Antibody variants against a Shewanella HPt domain

A lone histidine, with three light-chain residues gathered around it, marks the largely helical site where this antibody Fv meets its target, an HPt domain-containing protein from Shewanella. All structures and binding outcomes here are computed predictions, not measurements.

Target sequence: MDTKSIINNELTLALSTFFEQYSQEQQLRLRSTLIAELQRLRLELEKCESNDCFKALTHQFVGIARYLQLKNTVPMANSCDQEQLKHQLSDLLNAVMDYVNER

Starting Fv: VH: QVQLVQSGAEVKKPGSSVKVSCKASGGIFLLYDIHWVRQAPGQGLEWMGIIIPLIGITYYNQRFKGRVTITADESTSTAYMELSSLRSEDTAVYYCARSGGFTPGGGPLDVWGQGTLVTVSS VL: DIVMTQTPLSLSVTPGQPASISCRSSQSLVDSNGELLLHWYLQKPGQSPQLLIYEASRRASGVPDRFSGSGSGTDFTLKISRVEAEDVGVYYCMQTLQRPYTFGQGTKLEIK

Predicted starting complex, target first:
Amino acid sequence: MDTKSIINNELTLALSTFFEQYSQEQQLRLRSTLIAELQRLRLELEKCESNDCFKALTHQFVGIARYLQLKNTVPMANSCDQEQLKHQLSDLLNAVMDYVNER
Amino acid sequence: QVQLVQSGAEVKKPGSSVKVSCKASGGIFLLYDIHWVRQAPGQGLEWMGIIIPLIGITYYNQRFKGRVTITADESTSTAYMELSSLRSEDTAVYYCARSGGFTPGGGPLDVWGQGTLVTVSS
Amino acid sequence: DIVMTQTPLSLSVTPGQPASISCRSSQSLVDSNGELLLHWYLQKPGQSPQLLIYEASRRASGVPDRFSGSGSGTDFTLKISRVEAEDVGVYYCMQTLQRPYTFGQGTKLEIK
């Protein structure tokens, strides 16, 4: 089992644990809001040309990761360079977009 | 880009109620945890309560027990604070302010409304 | 409730000189992630408060780098390295660790 498969399984489990706290109506609102915010961060990160900009975007992404209780994502994001952060952001965005409530 | 615009000044009699609106624009309304903070003339800031629309929860400062109701209307991106049983001591500027970025109630108040003066006099 | 105590309550500063404002909390403001949930605001005359520093040491967007924040646990400091005329107003610290959220009494900064 490779590192990428382990990370994707952990994201899927963490998202399931997070969303299960909420009603279906709340889950839909949370999912759509998370997608919109992660898409905004991705666009801003692509335009980001200064260290101050990068630090601010990293802090916002870490905030989302903490909110979702993503224990492994928080320490990784804090040590990322810009390209690594783009990858983590895309992985989380895809995981949220693919989330399906299986009740 | 994010802006909070409040309703206009009000003059009220003791014993009545006031409802102040706070319309949000720019950004995603569900990310706005809306706080209400008041400031009596010449005094400091006093936190009244918060609504977290994303999960539908409100919290109140117990100093206002039973007199404050905070609501939100997602369809109009507007939060409301209603203060009942008004007294002259409730004369103050009432601010709405947001915290956001997935920091449910624990983040800084990074955007403030312009304030609404409520004067309570007979 | 967490009590926030600011000192001094009033400060008169010659332009270009430094200023320092203290905020002390009645209990630790460290959250479960190790973050310091202490924020600083400036209320300029006739205006709404505006965020200066969040999480003890992080400058808000657009805030000049002459403003800095520091602290640990229960003791926090806002420093202005060179005071300018536009810095006049009342400075407030605020904790967001525990509801009800509370502010310090405020520190009025004036130019002499």

Binder residues carry H: or L: for the heavy or light chain, and target residues have no prefix. Numbering is sequential along each chain. Initially, CDR-H1 and CDR-H2 cover the stretch from Tyr22 to Glu37, CDR-H3 reaches across to Ile64 and Tyr67, and the light chain meets His59 and Arg66. Each mutant is compared with the parent sequence, the best design so far, and its mutation is carried forward only where stated.

H:L31K replaces a CDR-H1 leucine that rests against Thr33 and Glu37. Introduced into the parent sequence, it produces no net change in predicted binding. The lysine forms a salt bridge with Glu37 but loses Thr33 and sits near the like-charged Arg40, so gains and costs may cancel.

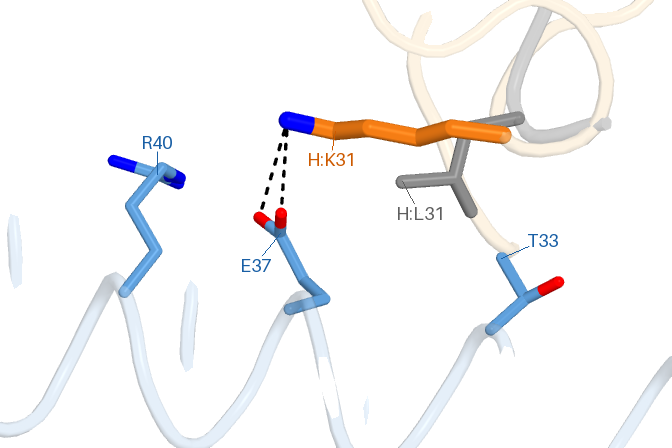
H:L31K, with the old side chain in gray, the new one in orange, and target residues Thr33, Glu37 and Arg40 in blue. Throughout, dashed lines are the polar contacts of just the one model drawn; some don't hold up in repeat predictions, and the text doesn't count them.

H:F102V shrinks a CDR-H3 residue that touches Thr33, Leu34, Glu37, Ile64 and Tyr67. The mutant's modelled grip on the target loosens. No reliable pose emerges, but valine is presumably too short to span the surface that the ring covers.

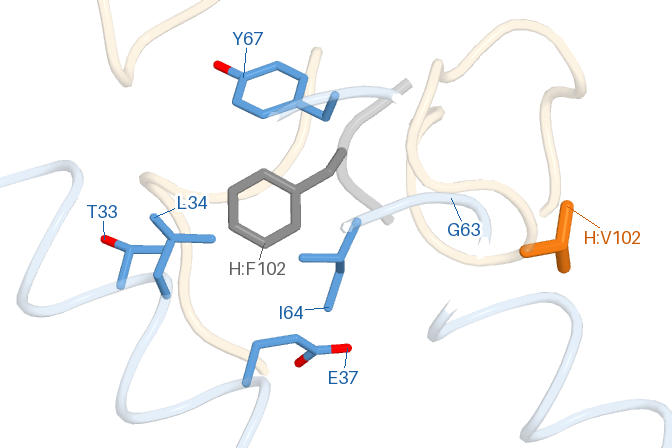
H:F102V overlaid on the parent pose, with Thr33, Leu34, Glu37, Ile64 and Tyr67.

H:I55Y alters a CDR-H2 isoleucine that lies against Tyr22 and makes a backbone hydrogen bond with Gln26. The mutation weakens predicted affinity. The tyrosine's position is uncertain, though its rigid ring may fit poorly here.

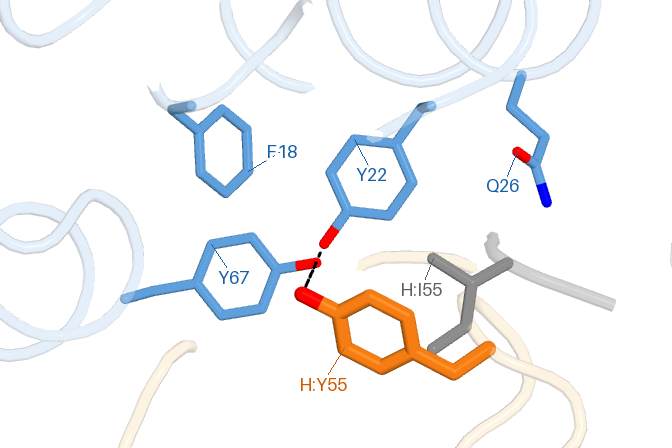
H:I55Y near Phe18, Tyr22, Gln26 and Tyr67.

L:E55N changes the CDR-L2 glutamate that hydrogen-bonds to His59. Per the model, it probably lowers affinity. The mutant cannot be placed with confidence, but a shorter, neutral side chain may struggle to keep that bond.

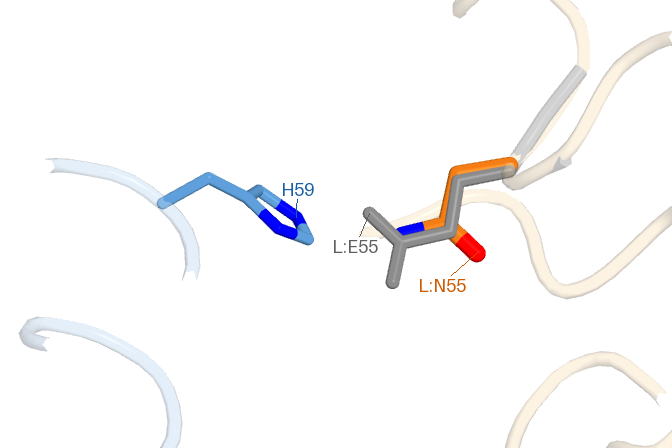
L:E55N overlaid on the parent pose, with His59.

H:P104I replaces a CDR-H3 proline that leans on Tyr67. The binder bearing it is predicted to perform like the parent sequence. Isoleucine also meets Tyr67, suggesting that either nonpolar side chain can supply this contact.

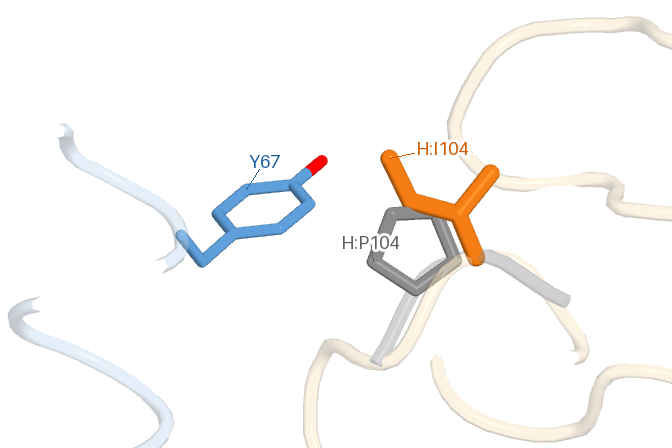
H:P104I beside Tyr67.

L:R58Q exchanges a CDR-L2 arginine that lies against His59. In the parent sequence, it produces a loss in computed binding. The new contacts are unresolved, and either arginine's reach or its charge could be what is missed.

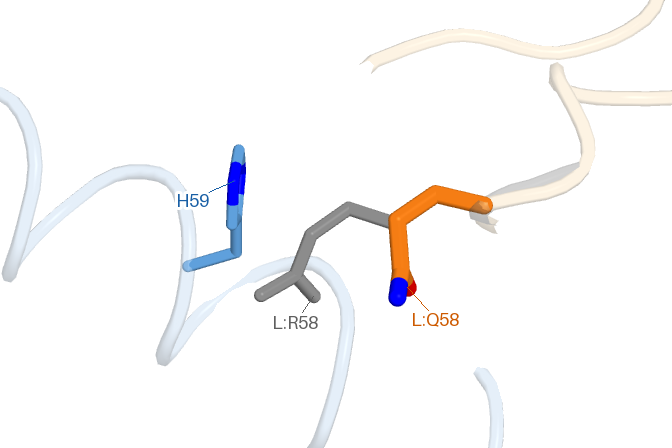
L:R58Q overlaid on the parent pose, with His59.

H:G100Y adds a side chain to a CDR-H3 position that has no consistent contact with the target. The modelled grip tightens greatly, and this mutant becomes the parent sequence. The tyrosine packs against Glu37 and hydrogen-bonds to it, probably filling unused space while giving the carboxylate a partner.

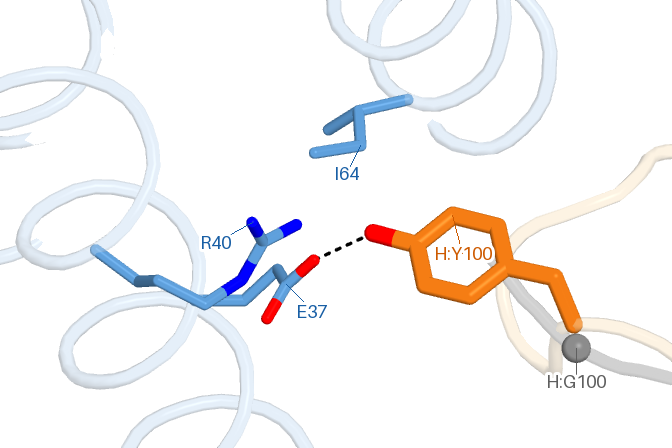
H:G100Y with Glu37, Arg40 and Ile64.

H:L31Y puts an aromatic ring in place of the leucine touching Thr33 and Glu37. This sharply weakens predicted affinity. The tyrosine keeps both contacts and adds a hydrogen bond to the Glu37 backbone, so the contacts do not explain the loss. Crowding around Glu37 is one possibility.

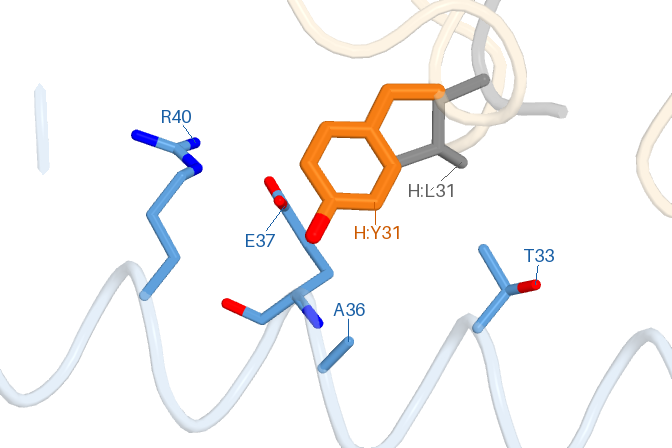
H:L31Y with Thr33, Ala36, Glu37 and Arg40.

H:Y100E substitutes an acid for the tyrosine that packs against and bonds to Glu37. Per the model, it probably lowers affinity by a wide margin. There is no dependable pose, but the likely costs are the missing ring and repulsion between two carboxylates.

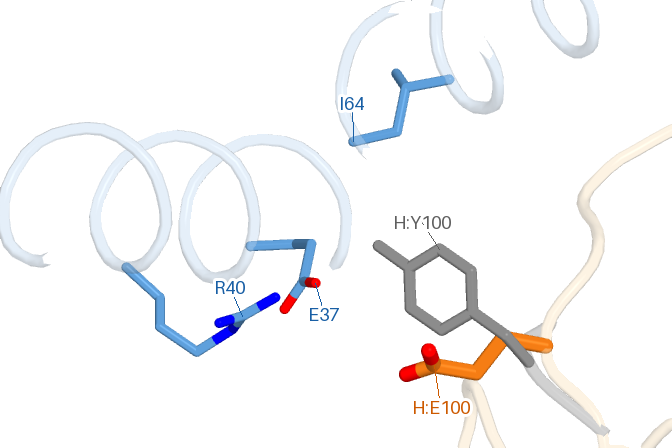
H:Y100E overlaid on the parent pose, with Glu37, Arg40 and Ile64.

H:L31N trades the leucine on Thr33 and Glu37 for a polar residue of similar size. This binder is expected to perform about as well as the parent sequence. Asparagine touches and hydrogen-bonds to Glu37 but leaves Thr33. Elsewhere, H:Leu54 gains packing and a backbone hydrogen bond with Arg29, while L:Glu35 stops packing against Arg66. These shifts appear to balance.

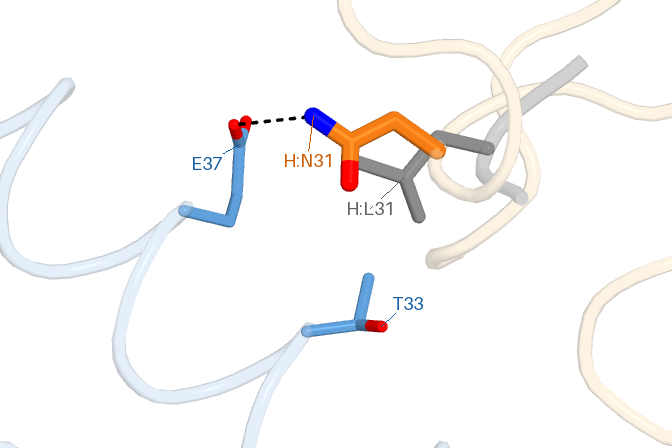
H:L31N with Thr33 and Glu37.

H:L31S replaces the same leucine, still against Thr33 and Glu37, with a smaller polar residue. It produces a gain in predicted binding and is carried forward. Serine touches and hydrogen-bonds to Glu37, and H:Leu30 picks up Thr33, although L:Arg58 loses a hydrogen bond to His59. Since asparagine also bonds to Glu37, serine's advantage may lie in its size, which could let the loop settle closer.

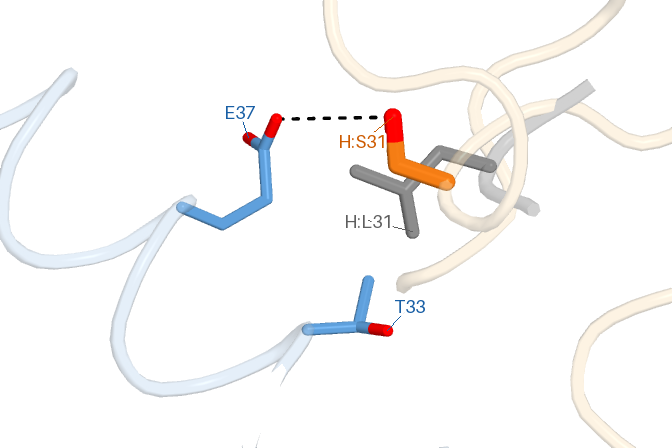
H:L31S with Thr33 and Glu37.

L:N33F enlarges a CDR-L1 residue that rests on Arg66. The modelled grip neither tightens nor loosens. Phenylalanine keeps that contact and L:Arg58 regains its bond to His59, but H:Phe102 loses Ile64 and the framework residue L:Tyr54 loses His59. The ring seems to redistribute contacts without a net benefit.

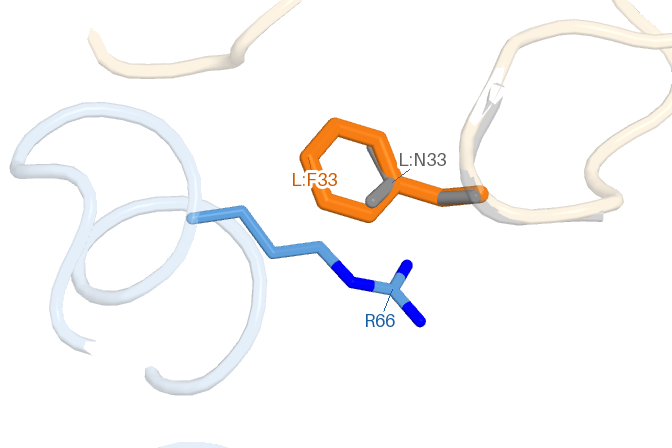
L:N33F beside Arg66.

L:E35D shortens the CDR-L1 acid that forms a salt bridge with Arg66. It leaves predicted affinity essentially as it is. Aspartate keeps the bridge, so this pairing apparently tolerates either length.

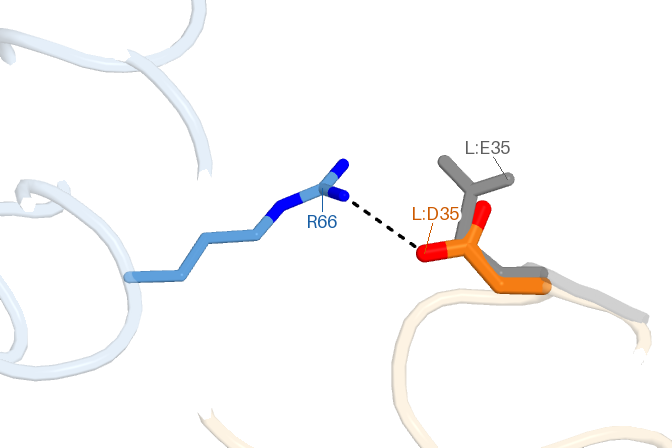
L:E35D beside Arg66.

H:I55R replaces the isoleucine that now touches Tyr22 and Leu30 and retains its backbone bond with Gln26. Per the model, it probably does not alter affinity. Arginine gives up those contacts to pack against and hydrogen-bond to Tyr67. Its flexibility may offer an alternative that tyrosine lacks, although the two mutants come from different parent sequences.

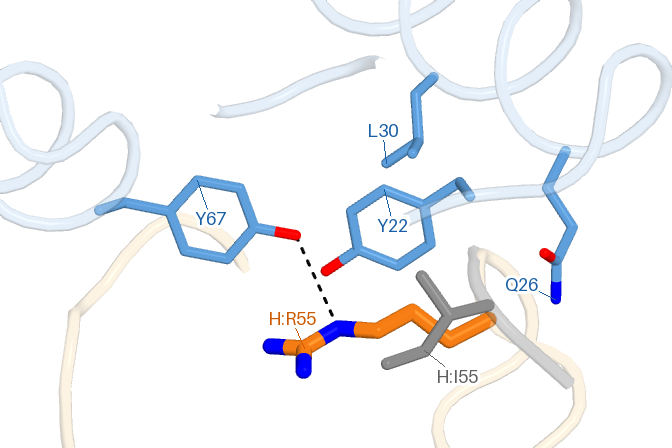
H:I55R with Tyr22, Gln26, Leu30 and Tyr67.

H:G101A adds a methyl group to a CDR-H3 glycine that only grazes Tyr67. The binder bearing it is predicted to outperform the parent sequence, and takes its place. Alanine still hardly reaches Tyr67, but H:Tyr100 now contacts Gln60 and L:Arg58 recovers its hydrogen bond to His59. The benefit is probably indirect, perhaps because alanine restricts the loop's flexibility.

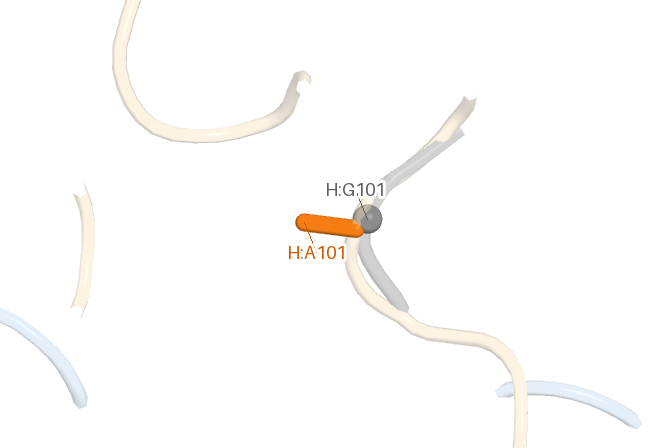
H:G101A, with no target residue near enough to be drawn.

H:Y100G removes the side chain that bonds to Glu37 and lies against both Glu37 and Gln60. Introduced into the parent sequence, it produces a loss in computed binding. Glycine makes no lasting contact, and H:Ile28 and H:Ser31 also stop packing against Glu37, suggesting that the tyrosine helps seat CDR-H1.

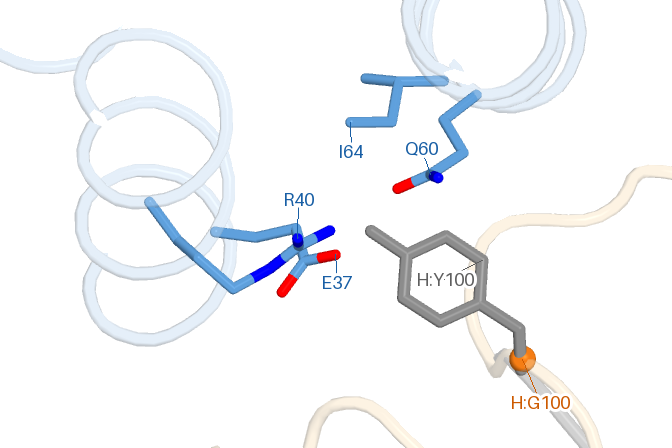
H:Y100G with Glu37, Arg40, Gln60 and Ile64.

The best design overall is H:L31S + H:G100Y + H:G101A. It has a confidently modelled interface and is predicted to bind far better than the starting Fv.

Final Fv: VH: QVQLVQSGAEVKKPGSSVKVSCKASGGIFLSYDIHWVRQAPGQGLEWMGIIIPLIGITYYNQRFKGRVTITADESTSTAYMELSSLRSEDTAVYYCARSYAFTPGGGPLDVWGQGTLVTVSS VL: DIVMTQTPLSLSVTPGQPASISCRSSQSLVDSNGELLLHWYLQKPGQSPQLLIYEASRRASGVPDRFSGSGSGTDFTLKISRVEAEDVGVYYCMQTLQRPYTFGQGTKLEIK

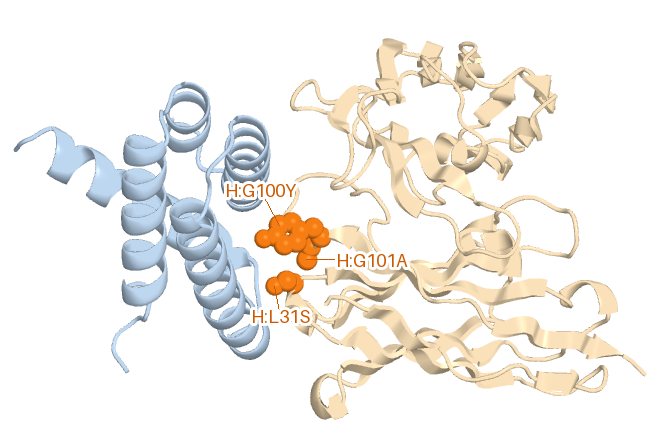
The final complex, with the target in pale blue, the binder in pale orange, and side chains that differ from the start as orange spheres.

On this target, the predictions favor an aromatic CDR-H3 and neutral hydrogen-bond donors around Glu37. H:Phe102 spans the patch from Thr33 and Leu34 to Ile64 and Tyr67, while H:Tyr100 engages Glu37 and Gln60. Alanine is preferred to glycine between them, and a small serine does best of the residues tried at H:31. At His59, the predictions favor keeping the long, charged side chains of L:Glu55 and L:Arg58. Arg29 is held by CDR-H2 backbone hydrogen bonds and a salt bridge from the framework residue H:Glu74, though no mutant tests these directly.

There is more freedom near Arg66 and Tyr67: L:35 accepts either acid, L:33 asparagine or phenylalanine, H:104 proline or isoleucine, and H:55 isoleucine or arginine. The predictions disfavor tyrosine at H:31 or H:55, glutamate or glycine at H:100, valine at H:102, and shorter, neutral amides at the two CDR-L2 positions facing His59.